# Fitting a nanobody to a DUF4398 domain-containing protein

How does a binder grip a surface where charged and greasy side chains lie side by side? This site on a DUF4398 domain-containing protein mixes arginines and acidic residues with alanines, leucines and tyrosines, mostly on helices. Covering the nonpolar groups releases water, but burying a charge costs energy unless it finds a polar partner.

Target sequence: MAGDVKNESSVHVALMLYKARALRTLGLNTAAREVLTAALRKKRGRSEELLRALRYERACLYEDLGQHRRARSEFEKLYAEAPDYEDVAKRLGL

Starting nanobody: EVQLVESGGGLVQPGGSLRLSCAASGFTLRFNPVGWFRQAPGQEREFVALIGGYGGRTDYSDSAKGRFTISRDNAKNTVYLQMNSLKPEDTGVYFCAAALIASRLRDASSYNYWGQGTQVTVSS

Predicted structure:
């Protein structure tokens, strides 16, 4: 029984975001980044909206981990998709 | 267990001020957009104000603009709504809500966690 793929993907995204944010609260940013990277490998049943949320969270982690070029590249992609998404414009100096 | 608890409501005269608080437990508001909504009897919940996660982008309904201010204190894990120049039409139950992702945040359906609400009554 496959179930509603969109519903299962939304639950999976929520769990992965919750886990990553909990790890960030503990200061475990490398682990949080890996959780998000693994989550982004599974695109099945996920809307553009959910994938953007995972990408944004990971971009913030790239910044926290000192991976500034990687973070900026991701923020530029996010800005091109949705210029008013969260604080992306501010992070790009716009 | 995620919990949002509103406080600071009450009875106030027109022109008065109130400060609502939304304290969170079980998660950190630093990462989550938070919205304030209000509901008068017989009406749907109405967007009032929101603050984004991280950098704290703010947005307000037309009726709140210029009178209300939303802010966040990450150390206290609390979001505030300062309401000035209150009018009788501001009367209602005020709910805070938190979202997992920053999408369609003026829409109540985009929020995943809700408090129980706090009553605000503006009357002479």
């Amino acid at each position: 029984m496959a179930g509603d793929v969109k519903n299962e993907s939304s639950v999976h995204v929520a769990l992965m975001l919750y886990k990553a944010r909990a790890l960030r609260t503990l200061g475990l940013n490398t682990a949080a980044r890996e959780v998000l990277t693994a989550a982004l490998r599974k695109k099945r049943g996920r809307s553009e909206e959910l994938l953007r949320a995972l990408r944004y969270e990971r971009a913030c982690l790239y910044e926290d981990l000192g991976q500034h070029r990687r973070a900026r590249s991701e923020f530029e992609k996010l800005y091109a998709e949705a210029p008013d998404y969260e604080d992306v414009a501010k992070r790009l100096g716009l | 267990e995620v919990q949002l608890v509103e406080s600071g409501g009450g009875l106030v005269q027109p022109g008065g001020s109130l400060r609502l608080s939304c304290a969170a437990s079980g998660f950190t508001l630093r990462f989550n957009p938070v919205g304030w909504f209000r509901q008068a009897p017989g009406q749907e919940r109405e967007f009032v104000a929101l603050i984004g996660g991280y950098g704290g982008r703010t947005d307000y309904s037309d009726s709140a603009k210029g009178r209300f201010t939303i802010s966040r204190d990450n150390a206290k894990n609390t979001v505030y709504l300062q309401m000035n120049s209150l009018k009788p039409e501001d009367t209602g139950v005020y709910f805070c809500a938190a979202a997992l992702i920053a999408s369609r945040l003026r829409d109540a359906s985009s929020y995943n966690y809700w408090g129980q609400g706090t009553q605000v009554t503006v009357s002479s």

Numbering runs sequentially along each chain rather than by an antibody scheme, and CDR1, CDR2 and CDR3 are the nanobody's binding loops. Every structure and outcome here is a computed view of the interface, not a laboratory measurement. Each mutant is made from and compared with the current lead, initially the starting nanobody.

## 1. T28H/N32D

What happens when CDR1 takes histidine for Thr28 and aspartate for Asn32?

Prediction: The pair is computed to be strongly unfavorable and is dropped. In the current lead, Thr28 hydrogen-bonds to target Thr25, while Asn32 only grazes target Arg21. An aspartate near an arginine might look attractive, yet the mutant cannot be placed reliably on the target, and neither mutation can be blamed alone.

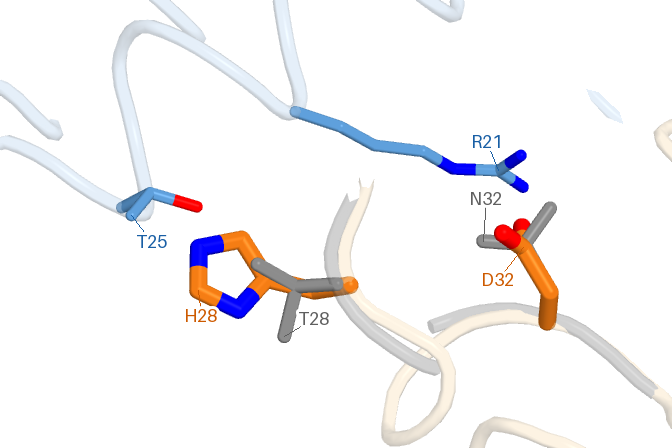
T28H/N32D is laid onto the earlier design's pose near target Arg21 and Thr25, with old side chains gray, new ones orange and target residues blue. Dashes in these pictures mark polar contacts in a single prediction; a bond that most other predictions lack is treated as absent in the text.

## 2. L100V

Does it matter if Leu100 in CDR3 shortens to valine?

Prediction: L100V is predicted to bind better and becomes the current lead. Valine keeps leucine's packing against target Ala14 and its backbone hydrogen bond to target Arg21, and adds target Leu17. Binder Ile101 shifts from target Ala53 to target Ser10, Val13 and Ala14, while binder Ala102 leaves target Tyr85. The more compact side chain may let the loop settle against this largely nonpolar patch.

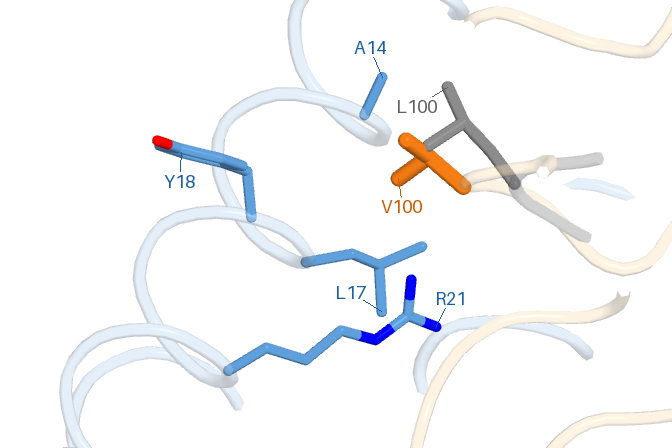
L100V is shown with target Ala14, Leu17, Tyr18 and Arg21.

## 3. A99E/L105N

Suppose CDR3 becomes more polar, with glutamate for Ala99 and asparagine for Leu105. What follows?

Prediction: This mutant is predicted to bind far worse and is set aside. Ala99 makes only glancing contact with target Arg21, as does Leu105 with target Glu86, so their contacts hardly explain why no dependable complex emerges. One or both may help shape the loop.

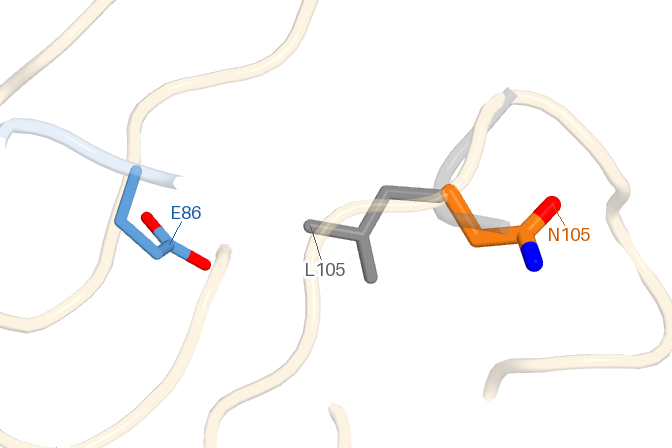
L105N is shown beside target Glu86.

## 4. G53Q

What does giving Gly53 in CDR2 a glutamine side chain do?

Prediction: G53Q is computed to be strongly favorable and is carried forward. Glycine scarcely meets target Tyr56 and Glu86. Glutamine lies against that tyrosine, hydrogen-bonds to target Glu57 and makes a backbone hydrogen bond to target Glu86. It seems to fill vacant space while offering an amide to acidic neighbors. That apparently outweighs the packing lost between binder Tyr54, Ile101 and Ser103 and target Glu57, Ser10 and Glu49, respectively.

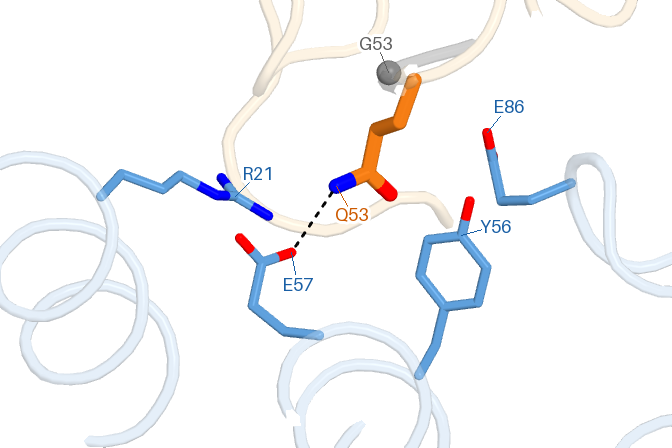
G53Q appears among target Arg21, Tyr56, Glu57 and Glu86.

## 5. P33N

How does asparagine compare with Pro33 in CDR1?

Prediction: The mutation is predicted to be severely damaging, so proline stays. Either residue merely brushes target Glu86. Binder Asn32 gains a hydrogen bond to target Arg21 and some packing returns elsewhere, but binder Gln53 loses its backbone hydrogen bond to target Glu86. Proline restricts the backbone, so its role may be to organize the surrounding loops.

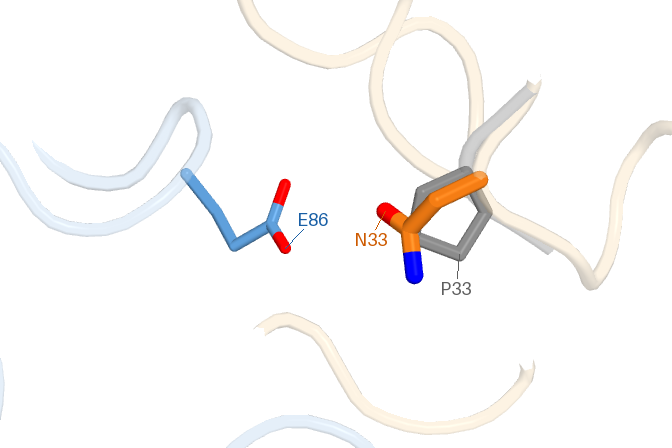
P33N is drawn with target Glu86.

## 6. F31D/V100E

What if aspartate replaces Phe31 in CDR1 and glutamate replaces Val100 in CDR3?

Prediction: Far worse binding is predicted, and the current lead stands. Phe31 rests against target Arg21 and Arg24, Val100 against target Ala14 and Leu17, and both make backbone hydrogen bonds to target Arg21. The mutant has no trustworthy placement. Acids can pair with arginines, but here the loss of nonpolar surface, at either position or both, plausibly matters more.

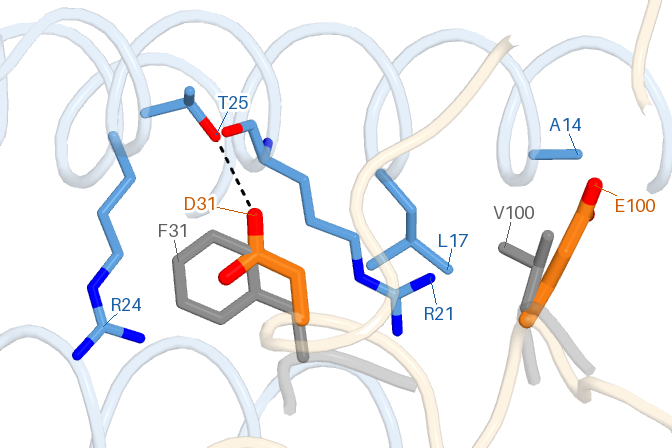
F31D/V100E is shown with target Ala14, Leu17, Arg21, Arg24 and Thr25.

## 7. G52N

What comes of turning Gly52 in CDR2 into asparagine?

Prediction: G52N is computed to be highly unfavorable and is discarded. Glycine has only marginal contact with target Glu86, and the mutant yields no convincing complex to inspect. The position may lack room for a side chain, or require backbone angles that suit glycine. Adjacent glycines can evidently play very different roles.

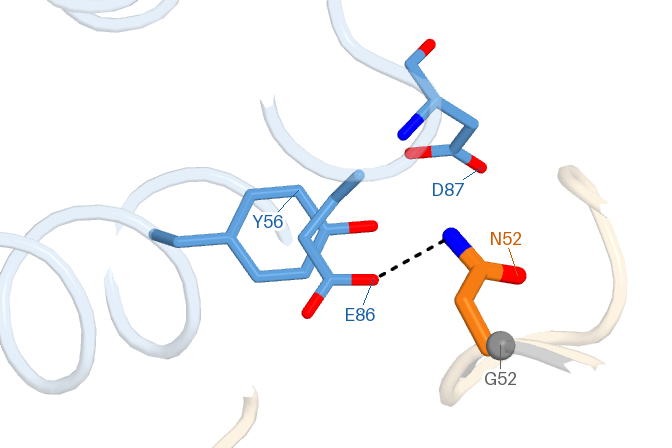
G52N appears with target Tyr56, Glu86 and Asp87.

## 8. N32W/Y113H

How does the design fare with tryptophan for Asn32 in CDR1 and histidine for Tyr113 in CDR3?

Prediction: The double mutant is predicted to bind better and takes over as the current lead. Previously, Asn32 only skims target Arg21, and Tyr113 target Tyr18. Now Trp32 packs against both of those target residues, His113 touches and hydrogen-bonds to Tyr18, and binder Val100 reaches the same ring. Surrounding this tyrosine probably supplies the gain, although the credit cannot be divided between the mutations.

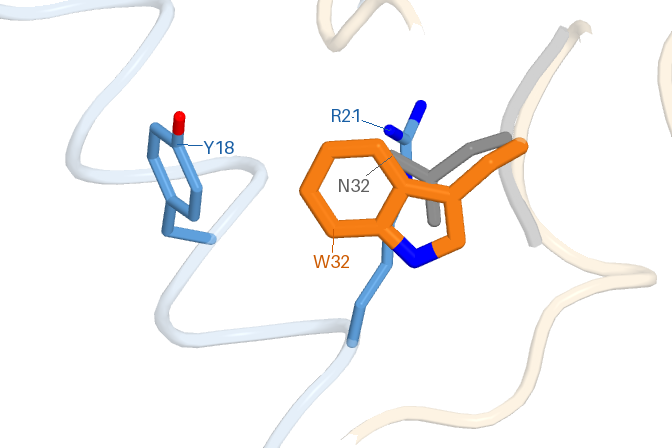
N32W is shown beside target Tyr18 and Arg21.

## 9. V100Q/I101Q

What is the effect of glutamines in place of both Val100 and Ile101 in CDR3?

Prediction: Together they are predicted to be very damaging, and neither is kept. Val100 nestles against target Ala14, Leu17 and Tyr18, while Ile101 by now sits loosely near target Ser10, Val13, Leu17, Leu50 and Ala53. The mutant's binding geometry is uncertain. Polar amides would probably find few replacements for water in such nonpolar surroundings.

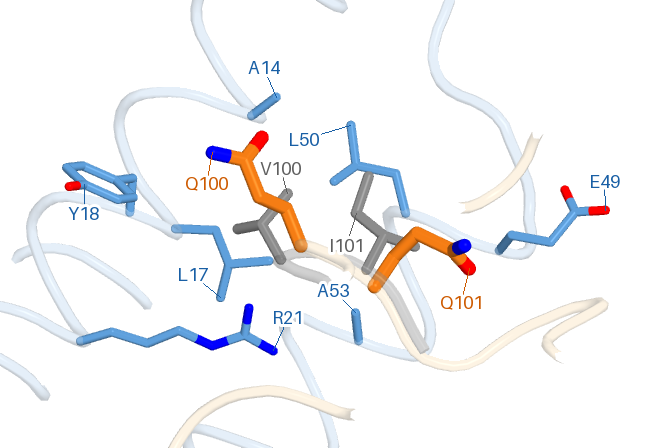
V100Q/I101Q is drawn with target Ala14, Leu17, Tyr18, Arg21, Glu49, Leu50 and Ala53.

## 10. A102G/L105Q

And if CDR3 exchanges Ala102 for glycine and Leu105 for glutamine?

Prediction: The combination is computed to be unfavorable and is left behind. Ala102 leans on target Glu86, which Leu105 just grazes, whereas neither replacement holds a lasting target contact. Binder Val100 also loses target Tyr18. Removing alanine's methyl group may cost packing and loosen the loop, though L105Q could contribute too.

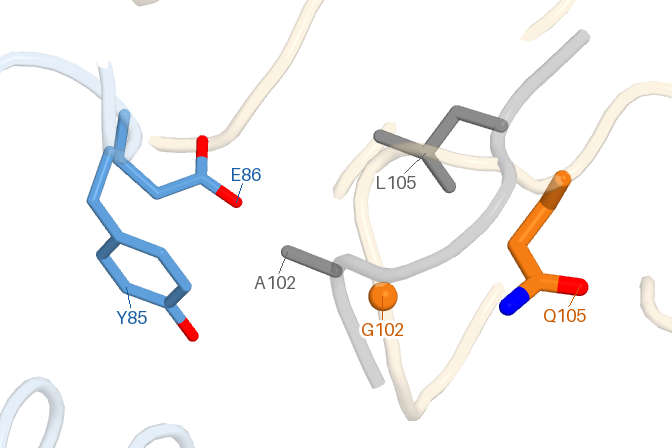
A102G/L105Q appears near target Tyr85 and Glu86.

## 11. A102S

What does serine do in place of the same Ala102, with nothing else changed?

Prediction: A102S is predicted to be tolerated, with no clear gain, so alanine remains. Serine preserves the packing against target Glu86 and adds a hydrogen bond to it. Both partners must give up water to form that bond, which may cancel its benefit.

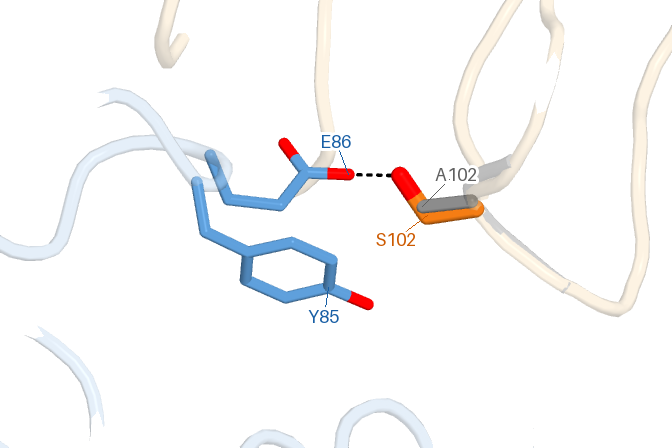
A102S is shown with target Tyr85 and Glu86.

## 12. Y54Q

What changes when the aromatic Tyr54 in CDR2 becomes glutamine?

Prediction: The mutant is predicted to bind about as well, and the current lead is retained. Tyrosine hydrogen-bonds to target Arg24 and lies against target Tyr56 and Cys60. Glutamine loses the bond but keeps the packing and extends it to target Arg91. Binder Gly55 gains a backbone hydrogen bond to target Asp87, while binder Arg30 approaches the like-charged target Arg24. Gains and losses appear to balance.

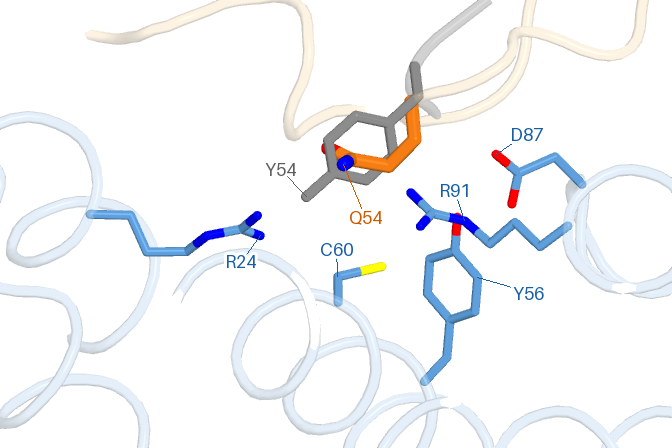
Y54Q is drawn among target Arg24, Tyr56, Cys60, Asp87 and Arg91.

## 13. P33H

Back in CDR1, how does histidine serve in place of Pro33?

Prediction: P33H is computed to be strongly unfavorable and is not adopted. Histidine packs against and hydrogen-bonds to target Glu86, which proline hardly reaches, but binder Ala102 loses its own contact with that glutamate. Since asparagine also fares badly here, proline's shape probably matters more than an added interaction.

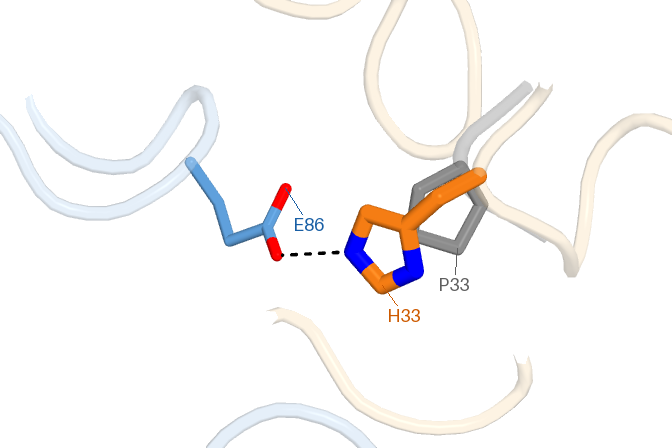
P33H appears beside target Glu86.

## 14. A102P

What happens when proline enters CDR3 at Ala102?

Prediction: Binding is predicted to be worse, so alanine stays. The position's packing moves from target Glu86 to target Ala53. In CDR1, Thr28 gains a backbone hydrogen bond to target Thr25, and Arg30 forms a salt bridge with target Asp64 while nearing the positive target Arg24. Alanine and serine both touch target Glu86, whereas glycine and proline do not, suggesting that this contact is worth keeping.

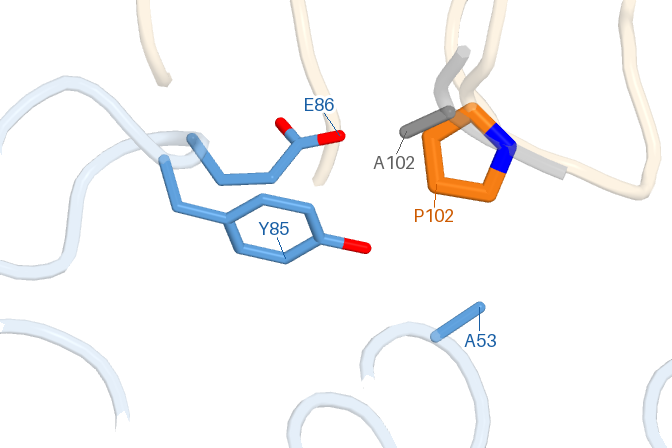
A102P is shown with target Ala53, Tyr85 and Glu86.

## 15. T28V/V100Y

Where do valine for Thr28 in CDR1 and tyrosine for Val100 in CDR3 take the design?

Prediction: The pair is predicted to be damaging and is dropped. Val28 touches target Thr25 but lacks threonine's hydrogen bond. Tyr100 keeps valine's contacts with target Ala14, Tyr18 and Arg21 but loses target Leu17. Binder His113 lets go of target Tyr18, although binder Tyr54 gains packing against target Arg24 and a hydrogen bond to target Glu57. Crowding by the larger ring, the missing threonine hydroxyl or both may be responsible.

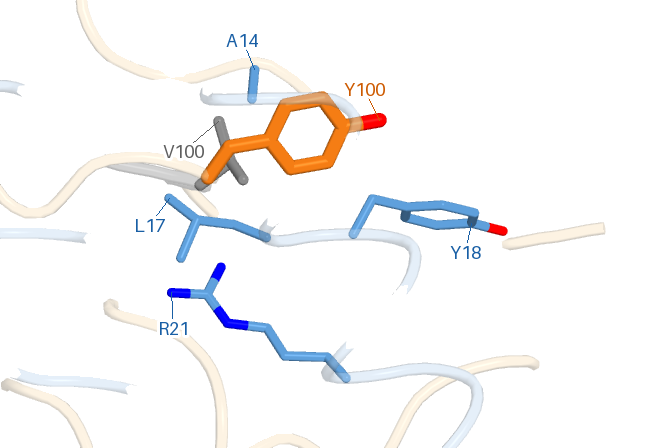
V100Y is drawn with target Ala14, Leu17, Tyr18 and Arg21.

## 16. V100A

What if Val100 in CDR3 is trimmed to alanine?

Prediction: V100A is computed to be roughly neutral, and valine is retained. Alanine still meets target Ala14 and Tyr18 and keeps the backbone hydrogen bond to target Arg21, but no longer reaches target Leu17. Binder His113 loses its packing against target Tyr18, while binder Arg57 gains a salt bridge with target Glu86 that may compensate. A small nonpolar side chain seems sufficient here.

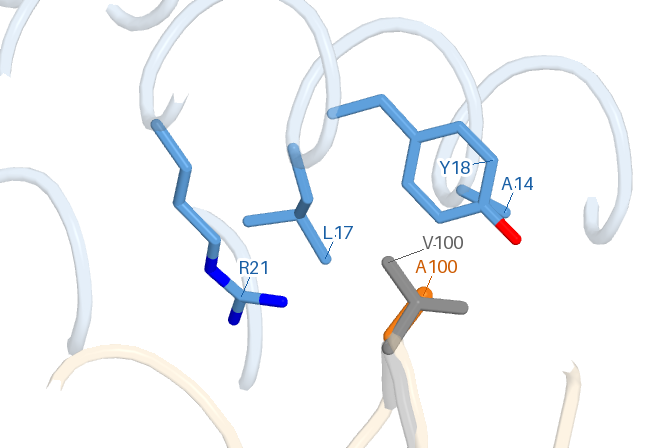
V100A appears with target Ala14, Leu17, Tyr18 and Arg21.

## The resulting design

The best design overall carries N32W/G53Q/L100V/Y113H. It is predicted to bind far better than the starting nanobody, and its interface is modelled with confidence.

Final sequence: EVQLVESGGGLVQPGGSLRLSCAASGFTLRFWPVGWFRQAPGQEREFVALIGQYGGRTDYSDSAKGRFTISRDNAKNTVYLQMNSLKPEDTGVYFCAAAVIASRLRDASSYNHWGQGTQVTVSS

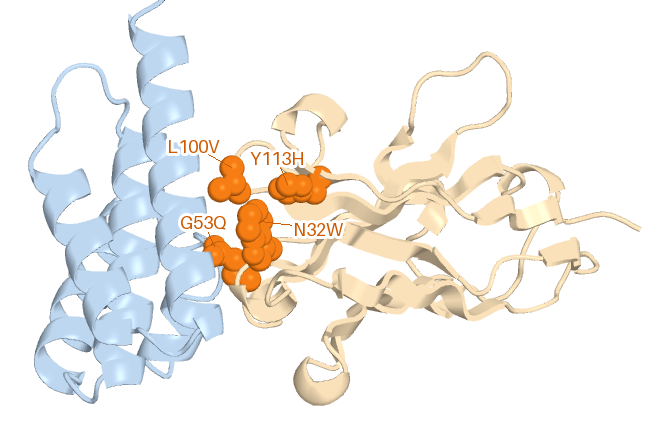
The whole final complex shows the target in pale blue and the binder in pale orange, with the N32W/G53Q/L100V/Y113H side chains as orange spheres.

## What does this target want from a binder?

Around target Ala14, Leu17 and Tyr18, the predictions favor a compact nonpolar residue, valine or alanine, at binder position 100. Rings complete this side of the interface: binder Phe31 covers target Arg21 and Arg24, while binder Trp32 and His113, introduced only together, engage target Tyr18.

Around target Tyr56, Glu57 and Glu86, they favor glutamine at binder position 53, which both packs and hydrogen-bonds and gives the largest computed gain. Alanine or serine at binder position 102 maintains contact with target Glu86, and binder position 54 accepts tyrosine or glutamine. Binder Thr28, Arg57 and Ser103 add hydrogen bonds to the target's Thr25, Asp84 backbone and Glu49, respectively, though their individual worth is untested.

The predictions argue against replacing binder Pro33 or Gly52, however slight their contacts, and against proline at position 102. On the less direct evidence of double mutants, they also discourage acids placed near target Arg21 and long polar or bulky aromatic residues at binder position 100. Overall, they favor side chains that fit the available space and preserve loop shape over those that merely offer an opposite charge or another hydrogen bond.